# A minibinder against L-ribulose-5-phosphate 3-epimerase, edit by edit

The starting design was a helical minibinder of 63 residues, set mainly against the loops of L-ribulose-5-phosphate 3-epimerase from Bacillota.

Target sequence: MNYSLALYEKAIPAGKPFEELFDITKRCGFDRLEISIDESDWRLERLDWPTEKVVALGAEARNAGTPITTLCLSGHRKYPFGSHDPAVRKKSLEIMYKAVDFAAGLGVRIIQLAGYDVYYETGDEQTRAWFLENLKKGVSYAASCGIILAFETMETPFMDTVEKSMAYVTAVNSPWLGVYPDIGNLKNAAVLYHGDVVEDLKKGEGHLFAMHLKETKPGLYRDMNFGDPSGHTEYVPCIQEALRQGIRMFTGEFWYHDGQDYEKIITDSAAFLRAKIEQAAAESGIEE

Starting design: GENELLSTIFGDDDIDSLEEVVRKTKEYAESPDADPDRLASIALAAAMVFGLKSVDEFLKLLE

Backbone model:
């Protein structure tokens, strides 16, 4: 079966040259790199790089055999579309437009959006209205550049299910806006709401573009190793549903922690995730 | 219980007060290895466990 598995950039220690990121990604068993633009100043500053530097980086990744293919844009946690502060809302659009330009230069076609109307503020009807207004502007710009925006299902109630993300996908009604769910986050939501992750994934049928694979447990949304016996992510059923919907792009999301043997962890994570994907394909009767 | 989540995050069974979580979070935030994703996750967990109105209320305690 044809599929691809991306490594989330933050699984590798910060500060390494990109050539080393590509080398680690490839030799530890991943096919692609997902670049992170989080809320830190130094990652946000990447959005201001000269176009030729961005284009060259994309070419280097492709020549190394580990193309940068998706962008995880979590900078909107700090600068959300729905902020009560108009200066923050203005910044959120600047980040969005620059992220689209940055993605285009890299050869990225899918930007994963953070599904936050606000994060560090209390949300209300006005934050949701501003979120929708600014989302429409972002989607319009992304469409003009041939870039898909796709919501990550998050850890907060605003958008912790595919169903909630589809409310906005439907309201915007554009082929350039969809969903890029995180199945660890979805499992936590399913526990919270007494729901079913696979039934939630089905609500996004026709609108899913890729899938984050992450280990979680109730109330804990990150910093767990794949294979942790306390983890509860339903890898095989969720991947089976993704495959049924025609999804073939997966990303392993996990983080480097200081002092770890990160190359062994990344290598073991690739093996774990490939085993889950291949089990899901075999049990579904989907073969190459 | 409620403190089980925070004990897991910090790897410490003795976490049972907001003041202690604030102190540990300040220490983490000042470290050279601080990750904004982890800080956000801690703040969310603390707000949930201690019934704060928002993540921002927790972050103001760090100031």
């Amino acid at each position: 079966m044809n599929y691809s598995l991306a490594l989330y950039e933050k699984a590798i220690p910060a500060g390494k040259p990109f050539e080393e990121l590509f080398d680690i990604t490839k030799r530890c068993g991943f096919d692609r790199l997902e670049i992170s633009i989080d809320e830190s100043d130094w990652r946000l500053e990447r959005l201001d790089w000269p176009t030729e530097k961005v284009v060259a980086l994309g070419a280097e990744a492709r020549n190394a055999g580990t193309p940068i293919t998706t962008l995880c844009l979590s900078g909107h946690r700090k600068y959300p579309f729905g902020s009560h502060d108009p200066a923050v809302r203005k910044k959120s659009l600047e980040i969005m437009y620059k992220a689209v330009d940055f993605a285009a230069g890299l050869g990225v076609r899918i930007i994963q959006l953070a599904g936050y109307d606000v994060y560090y503020e209390t949300g209300d009807e006005q934050t949701r209205a501003w979120f929708l207004e600014n989302l429409k502007k972002g989607v319009s710009y992304a469409a003009s550049c041939g870039i898909i925006l796709a919501f990550e299902t998050m850890e907060t109630p605003f958008m912790d299910t595919v169903e909630k993300s589809m409310a906005y996908v439907t309201a915007v009604n554009s082929p350039w806006l969809g969903v890029y769910p995180d199945i660890g986050n979805l499992k936590n939501a399913a526990v919270l709401y007494h729901g079913d992750v696979v039934e939630d994934l089905k609500k996004g049928e026709g609108h899913l573009f890729a899938m984050h694979l992450k280990e979680t447990k109730p109330g804990l949304y990150r910093d767990m190793n794949f294979g942790d016996p306390s983890g509860h992510t339903e890898y095989v059923p969720c991947i089976q549903e993704a495959l049924r919907q025609g999804i073939r792009m997966f990303t392993g999301e996990f983080w480097y922690h200081d002092g770890q043997d990160y190359e062994k962890i990344i290598t073991d994570s690739a093996a774990f995730l490939r085993a889950k994907i291949e089990q899901a394909a075999a049990e579904s009767g989907i073969e190459e | 219980g409620e403190n089980e989540l925070l004990s897991t995050i910090f790897g410490d069974d003795d976490i049972d007060s907001l003041e202690e979580v604030v102190r540990k979070t300040k220490e983490y935030a000042e470290s050279p290895d601080a990750d904004p994703d982890r800080l956000a996750s801690i703040a969310l967990a603390a707000a949930m466990v201690f019934g704060l109105k928002s993540v921002d209320e927790f972050l103001k305690l760090l100031e």

The binder's third helix ran through the middle of the interface, meeting a charged patch formed by the target's Lys10, Arg77 and Arg222. Its first helix rested against target Gly219 and Leu220, and its fourth against target Tyr119 and Tyr120. Every structure and every effect on binding described here was computed, not measured.

## The central helix and its charged patch

The first variant, D37E, brought a decline in predicted affinity from the starting design. Binder Asp37 had formed salt bridges with target Lys10 and Arg77 and a hydrogen bond to target Trp255. Glutamate keeps the charge but reaches one carbon farther, which may have put it out of register with those partners. The variant could not be placed reliably, so its contacts were unknown.

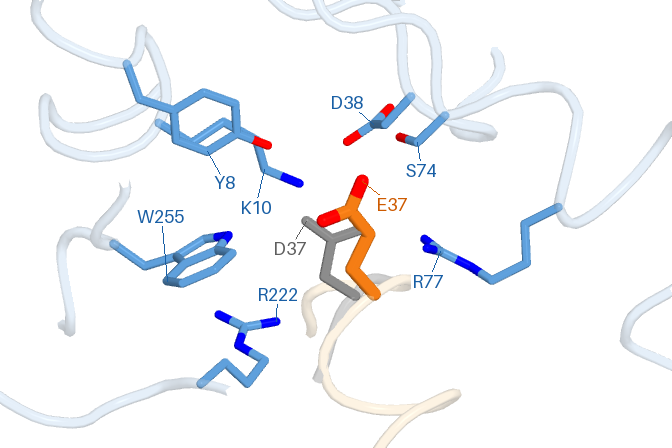
D37E laid onto the earlier design's pose near target Lys10, Arg77 and Trp255, with the old side chain gray, the new one orange and the target's residues blue. Dashes in these pictures mark polar contacts in a single prediction; the text goes by what most predictions agree on, which may be fewer bonds.

A40F seemed, in the prediction, to hurt binding. Binder Ala40 had nestled against target Arg77 and Tyr119, with a backbone hydrogen bond to the tyrosine. No dependable arrangement emerged with phenylalanine, plausibly because its ring needed more room than the site offered.

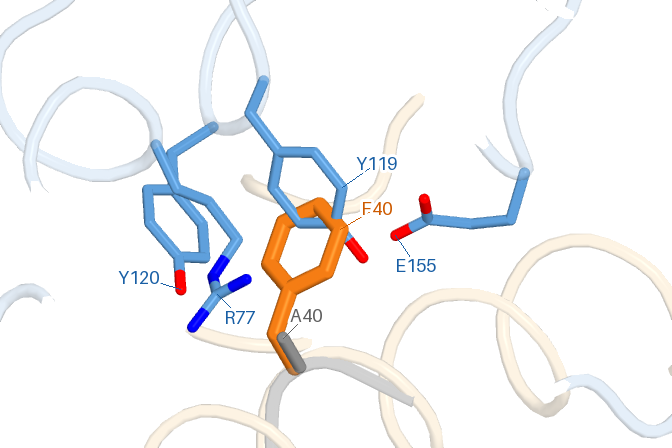
A40F overlaid on the earlier pose, beside target Arg77, Tyr119, Tyr120 and Glu155.

After R38D, the binder was expected to hold on about as tightly as the running best, still the starting design. Binder Arg38 had paired with target Asp223. The new aspartate sat near that like charge but found a salt bridge with target Arg222, which binder Asp35 lost. These changes may have roughly cancelled, and the edit was not kept.

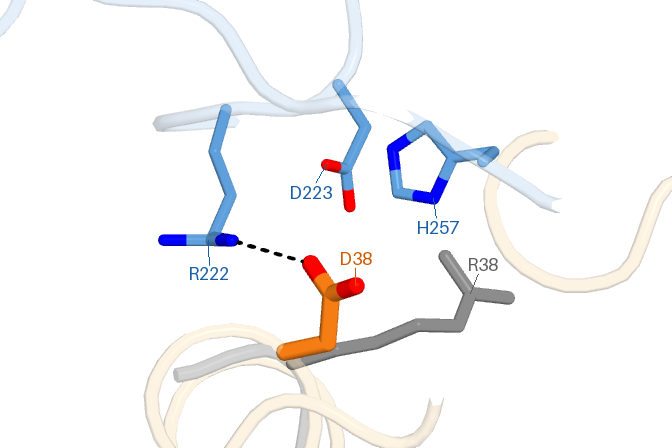
R38D with target Arg222, Asp223 and His257.

## The flanking helices and the loop before helix 3

The L5D/D37A/R38L/L44E variant was predicted to associate less readily than the running best. It removed the charges behind the salt bridges of binder Asp37 and Arg38. It also put acids in place of binder Leu5, which had touched target Gly219 and Leu220, and binder Leu44, which had touched target Glu155 and Thr156. Any of these could have mattered, and the new pose was too uncertain to help.

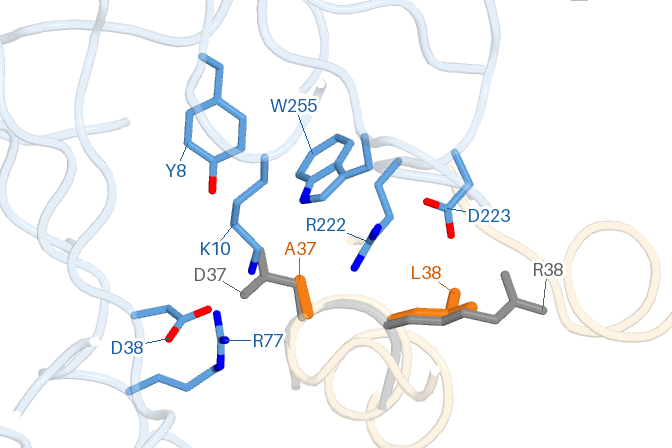
D37A/R38L on the earlier pose, among target Lys10, Arg77, Asp223 and Trp255.

Computed affinity following V55D turned out lower. Binder Val55 had leaned on target Tyr119 and Tyr120, whereas the aspartate variant had no clear placement. A charged group is costly to shield from water, so these aromatic neighbours probably suited valine better.

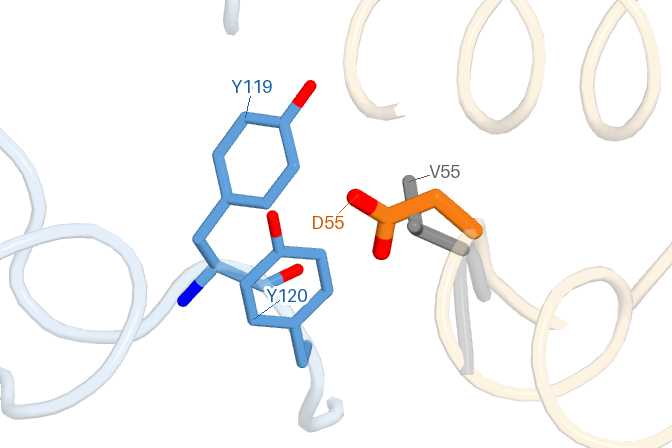
V55D superimposed on the earlier pose, next to target Tyr119 and Tyr120.

Modelling estimated that D33N boosted binding. Binder Asp33, in the loop before helix 3, had pressed against another acid, target Asp258. The neutral asparagine made no lasting contact, suggesting that the benefit came from relieving repulsion. Elsewhere, binder Glu4 gained a salt bridge to target Lys217 and binder Pro36 settled against target Asp38 and Ser40, although binder Asp35 lost its bridge to target Arg222. This variant became the running best.

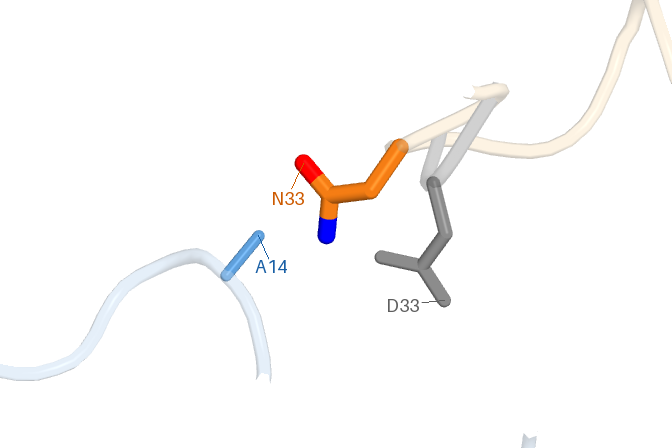
D33N near target Ala14, with the old binder laid onto the new pose.

## Helix 3 and the contacts around it

For T8Q/I9F/A40K/L59Y, the affinity prediction was a steep decline from the running best. Binder Thr8 had only grazed the target, while binder Ile9 and Leu59 had rested on target Leu220 and Tyr120, respectively. A40K introduced a long, positive side chain where alanine had fitted beside target Arg77, so crowding and repulsion were plausible. Without a trustworthy pose or separate tests, no single edit could be blamed.

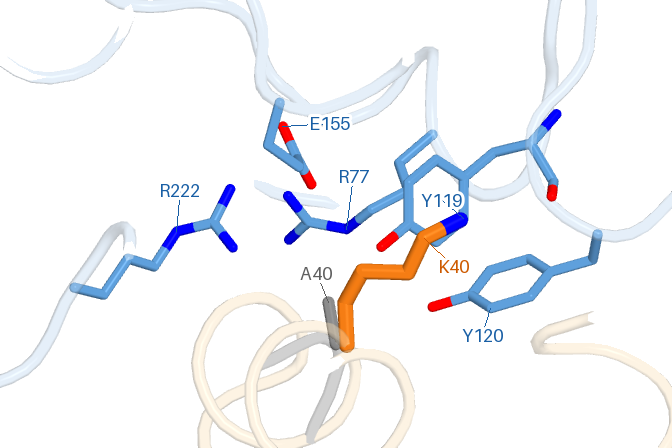
A40K placed on the earlier pose, with target Arg77, Tyr119, Glu155 and Arg222.

D37E, tried again with D33N in place, appeared to hurt predicted binding badly. In this running best, binder Asp37 hydrogen-bonded to target Tyr8 and Trp255 while bridging target Lys10 and Arg77. Glutamate again left the binder's position unresolved, reinforcing the inference that length mattered here even when the charge was preserved.

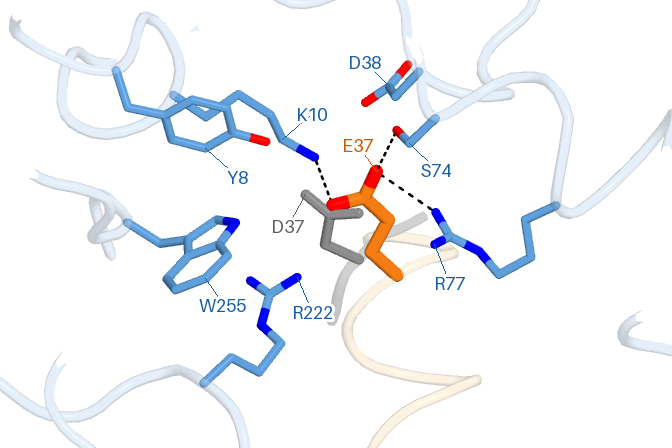
D37E surrounded by target Tyr8, Lys10, Arg77 and Trp255.

With D37M, the binder was modelled as holding on far more loosely than the running best. Methionine has no carboxylate with which to reproduce the salt bridges and hydrogen bonds of binder Asp37. No convincing complex emerged, as might be expected for a longer, greasy side chain at so polar a site.

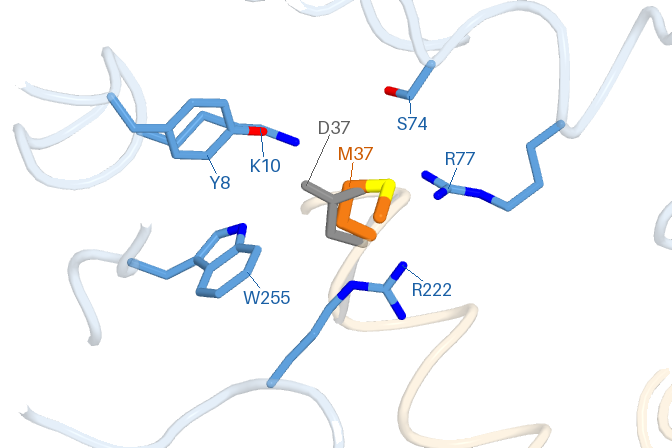
D37M overlaid on the earlier pose, near target Tyr8, Lys10, Arg77 and Trp255.

The I9R/N33S/D35N/R38M variant was expected to associate far less readily than the running best. It took away the charges that had linked binder Asp35 to target Lys10 and binder Arg38 to target Asp223, along with the group that had hydrogen-bonded to target His257. It also put a charge where binder Ile9 had met target Leu220. The resulting pose was uncertain, and the edits' effects could not be separated.

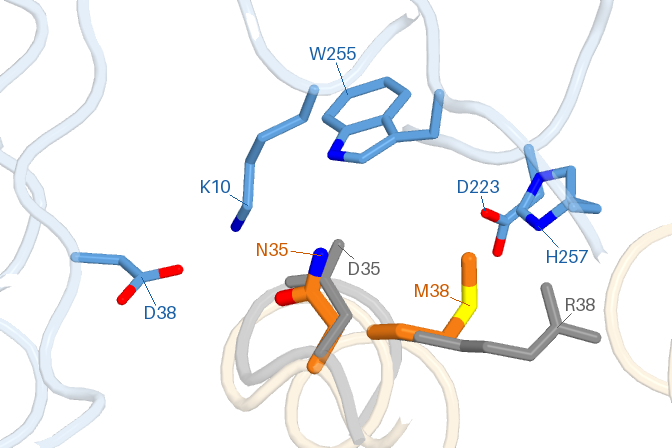
D35N/R38M on the earlier pose, with target Lys10, Asp38, Asp223 and His257.

## Along the target loop from Lys217 to Asp223

Predicted affinity following T8E came out lower. Binder Thr8 had brushed target Lys217 and Leu220, and the glutamate formed a salt bridge with that lysine. However, binder Pro36, Asp37 and Leu44 lost their packing against target Ser40, Trp255 and Tyr221, respectively. The new ion pair may have come at the expense of the central helix's fit.

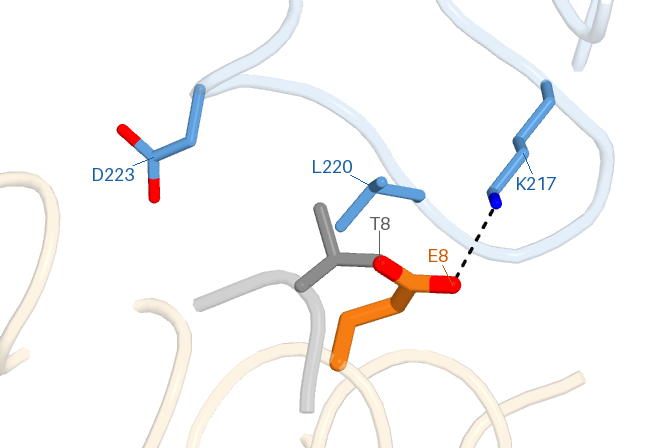
T8E beside target Lys217, Leu220 and Asp223.

The calculation estimated that S41P diminished binding. Binder Ser41 had hydrogen-bonded to target Arg222, whereas proline only skimmed that residue and target Tyr119. Binder Leu44 also slipped off target Glu155 and Tyr221, and new contacts from binder Ser31 and Asn33 apparently did not compensate. Proline lacks serine's hydroxyl and tends to distort helices, and either could have contributed.

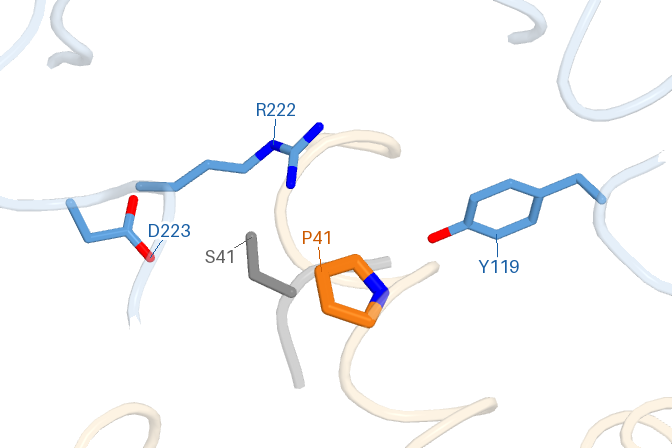
S41P with target Tyr119, Arg222 and Asp223.

## Helix 4, the tyrosine loop and the neighbouring core

The affinity call for L59Q was a large predicted improvement over the running best. Binder Leu59 had lain against target Tyr120, and glutamine did the same. An amide can rest on an aromatic ring while remaining partly in water, but the contacts did not explain the gain. L59Q was carried forward with D33N.

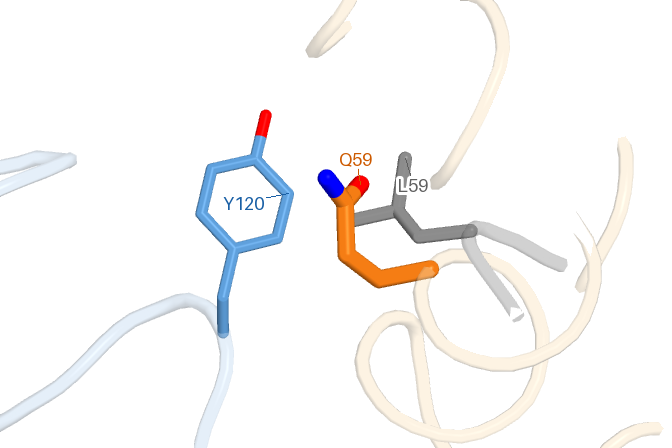
L59Q next to target Tyr120.

R23E/M48K/S54D/D56A seemed to help modelled binding. Binder Asp54 gained a hydrogen bond to target Thr122, where serine had made no steady contact. D56A removed an acid beside target Glu121, possibly easing repulsion, but gave up contact with target Tyr120. Binder Lys48 touched target Gly219 more lightly than methionine had, and binder position 23 stayed clear of the target. No edit could be credited alone, and all four joined the running best.

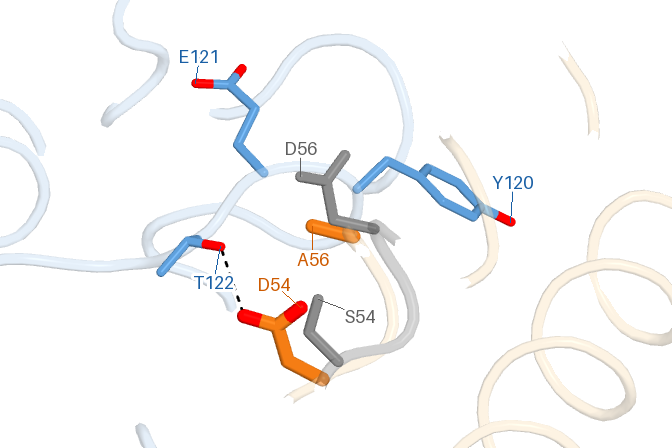
D56A/S54D alongside target Tyr120, Glu121 and Thr122.

After E4I/R38Y/K48I/D54L, the binder's predicted hold was far looser than that of the running best. Leucine could not reproduce the side-chain hydrogen bond from binder Asp54 to target Thr122. Binder Glu4, Arg38 and Lys48 had made little or no contact, but all four edits swapped charged residues for more hydrophobic ones. With no reliable placement, the cause remained open.

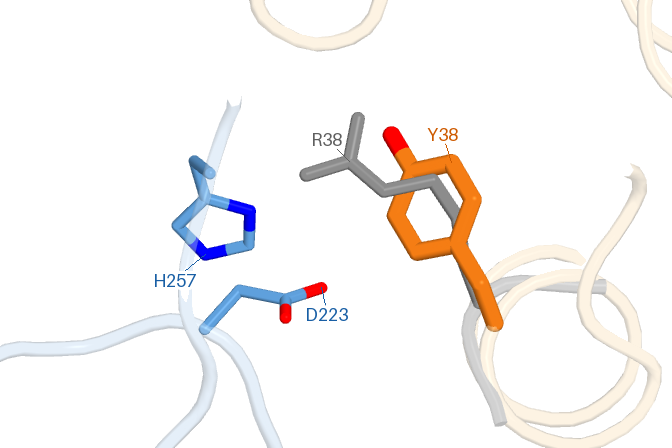
R38Y laid onto the earlier pose, near target Asp223 and His257.

The D37W/S41E/V55F/A56H variant was computed to associate much less readily than the running best. Each edit enlarged a binder side chain that already touched the target. Tryptophan replaced the aspartate that bridged target Lys10 and Arg77, glutamate replaced the serine bonded to target Arg222, and rings arrived beside target Tyr119, Tyr120 and Glu121. Crowding and lost polar contacts were both plausible, though no clear pose emerged to show them.

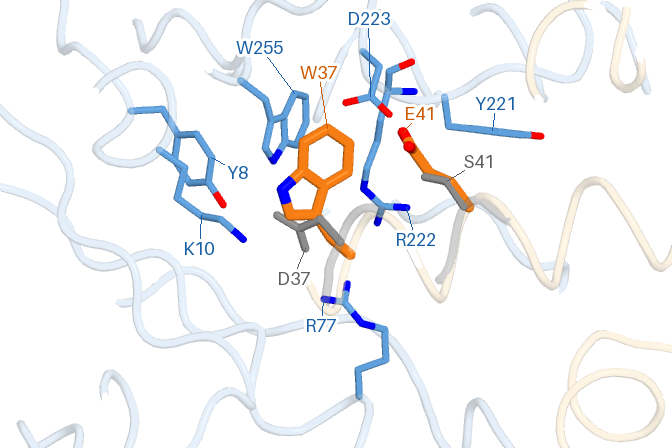
D37W/S41E on the earlier pose, among target Tyr8, Lys10, Arg77, Arg222 and Trp255.

Expected affinity following Q59F was essentially unchanged. Binder Gln59 had touched target Tyr120, and phenylalanine reached target Tyr119 as well. Binder Ala56 gained contact with target Tyr120, but binder Ala40 lost its contact with target Arg77 and its backbone hydrogen bond to target Tyr119. The gains and losses may have balanced, and glutamine stayed.

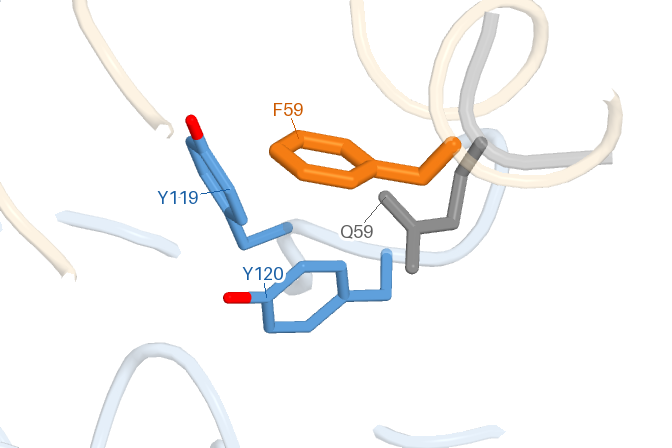
Q59F against target Tyr119 and Tyr120.

## The whole interface

The best design overall carried R23E/D33N/M48K/S54D/D56A/L59Q. It was predicted to bind far better than the starting design, and its interface was modelled with confidence.

Final design: GENELLSTIFGDDDIDSLEEVVEKTKEYAESPNADPDRLASIALAAAKVFGLKDVAEFQKLLE

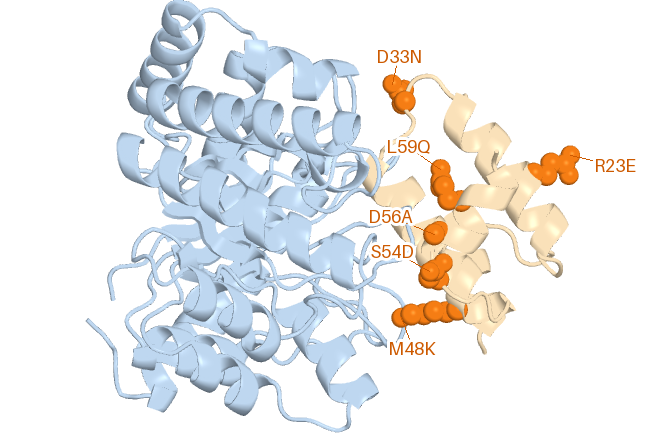
The final complex, with the target pale blue, the binder pale orange and the side chains that differ from the start shown as orange spheres.

At the centre, the predictions favored aspartate at binder position 37, where it engaged target Tyr8, Lys10, Arg77 and Trp255. Every variant that replaced it fared worse, even with glutamate. Nearby on the binder, they preferred small Ala40 to phenylalanine and hydrogen-bonding Ser41 to proline, while position 38 tolerated a charge reversal.

On the flanks, they favored nonpolar valine over aspartate at binder position 55, against the target's tyrosines, and neutral asparagine over aspartate at binder position 33. At binder position 59, glutamine beat leucine and phenylalanine roughly matched glutamine, so polarity alone was not the rule. Binder Asp54 and Ala56 were supported only as part of a group. Binder Leu5, Ile9 and Leu44 supplied nonpolar packing and binder Asp35 a salt bridge, though none was tested alone.

The predictions argued against adding bulk to the close-fitting face of helix 3, placing acids against aromatic or acidic target residues, and accepting a new salt bridge at the edge at the cost of packing in the centre.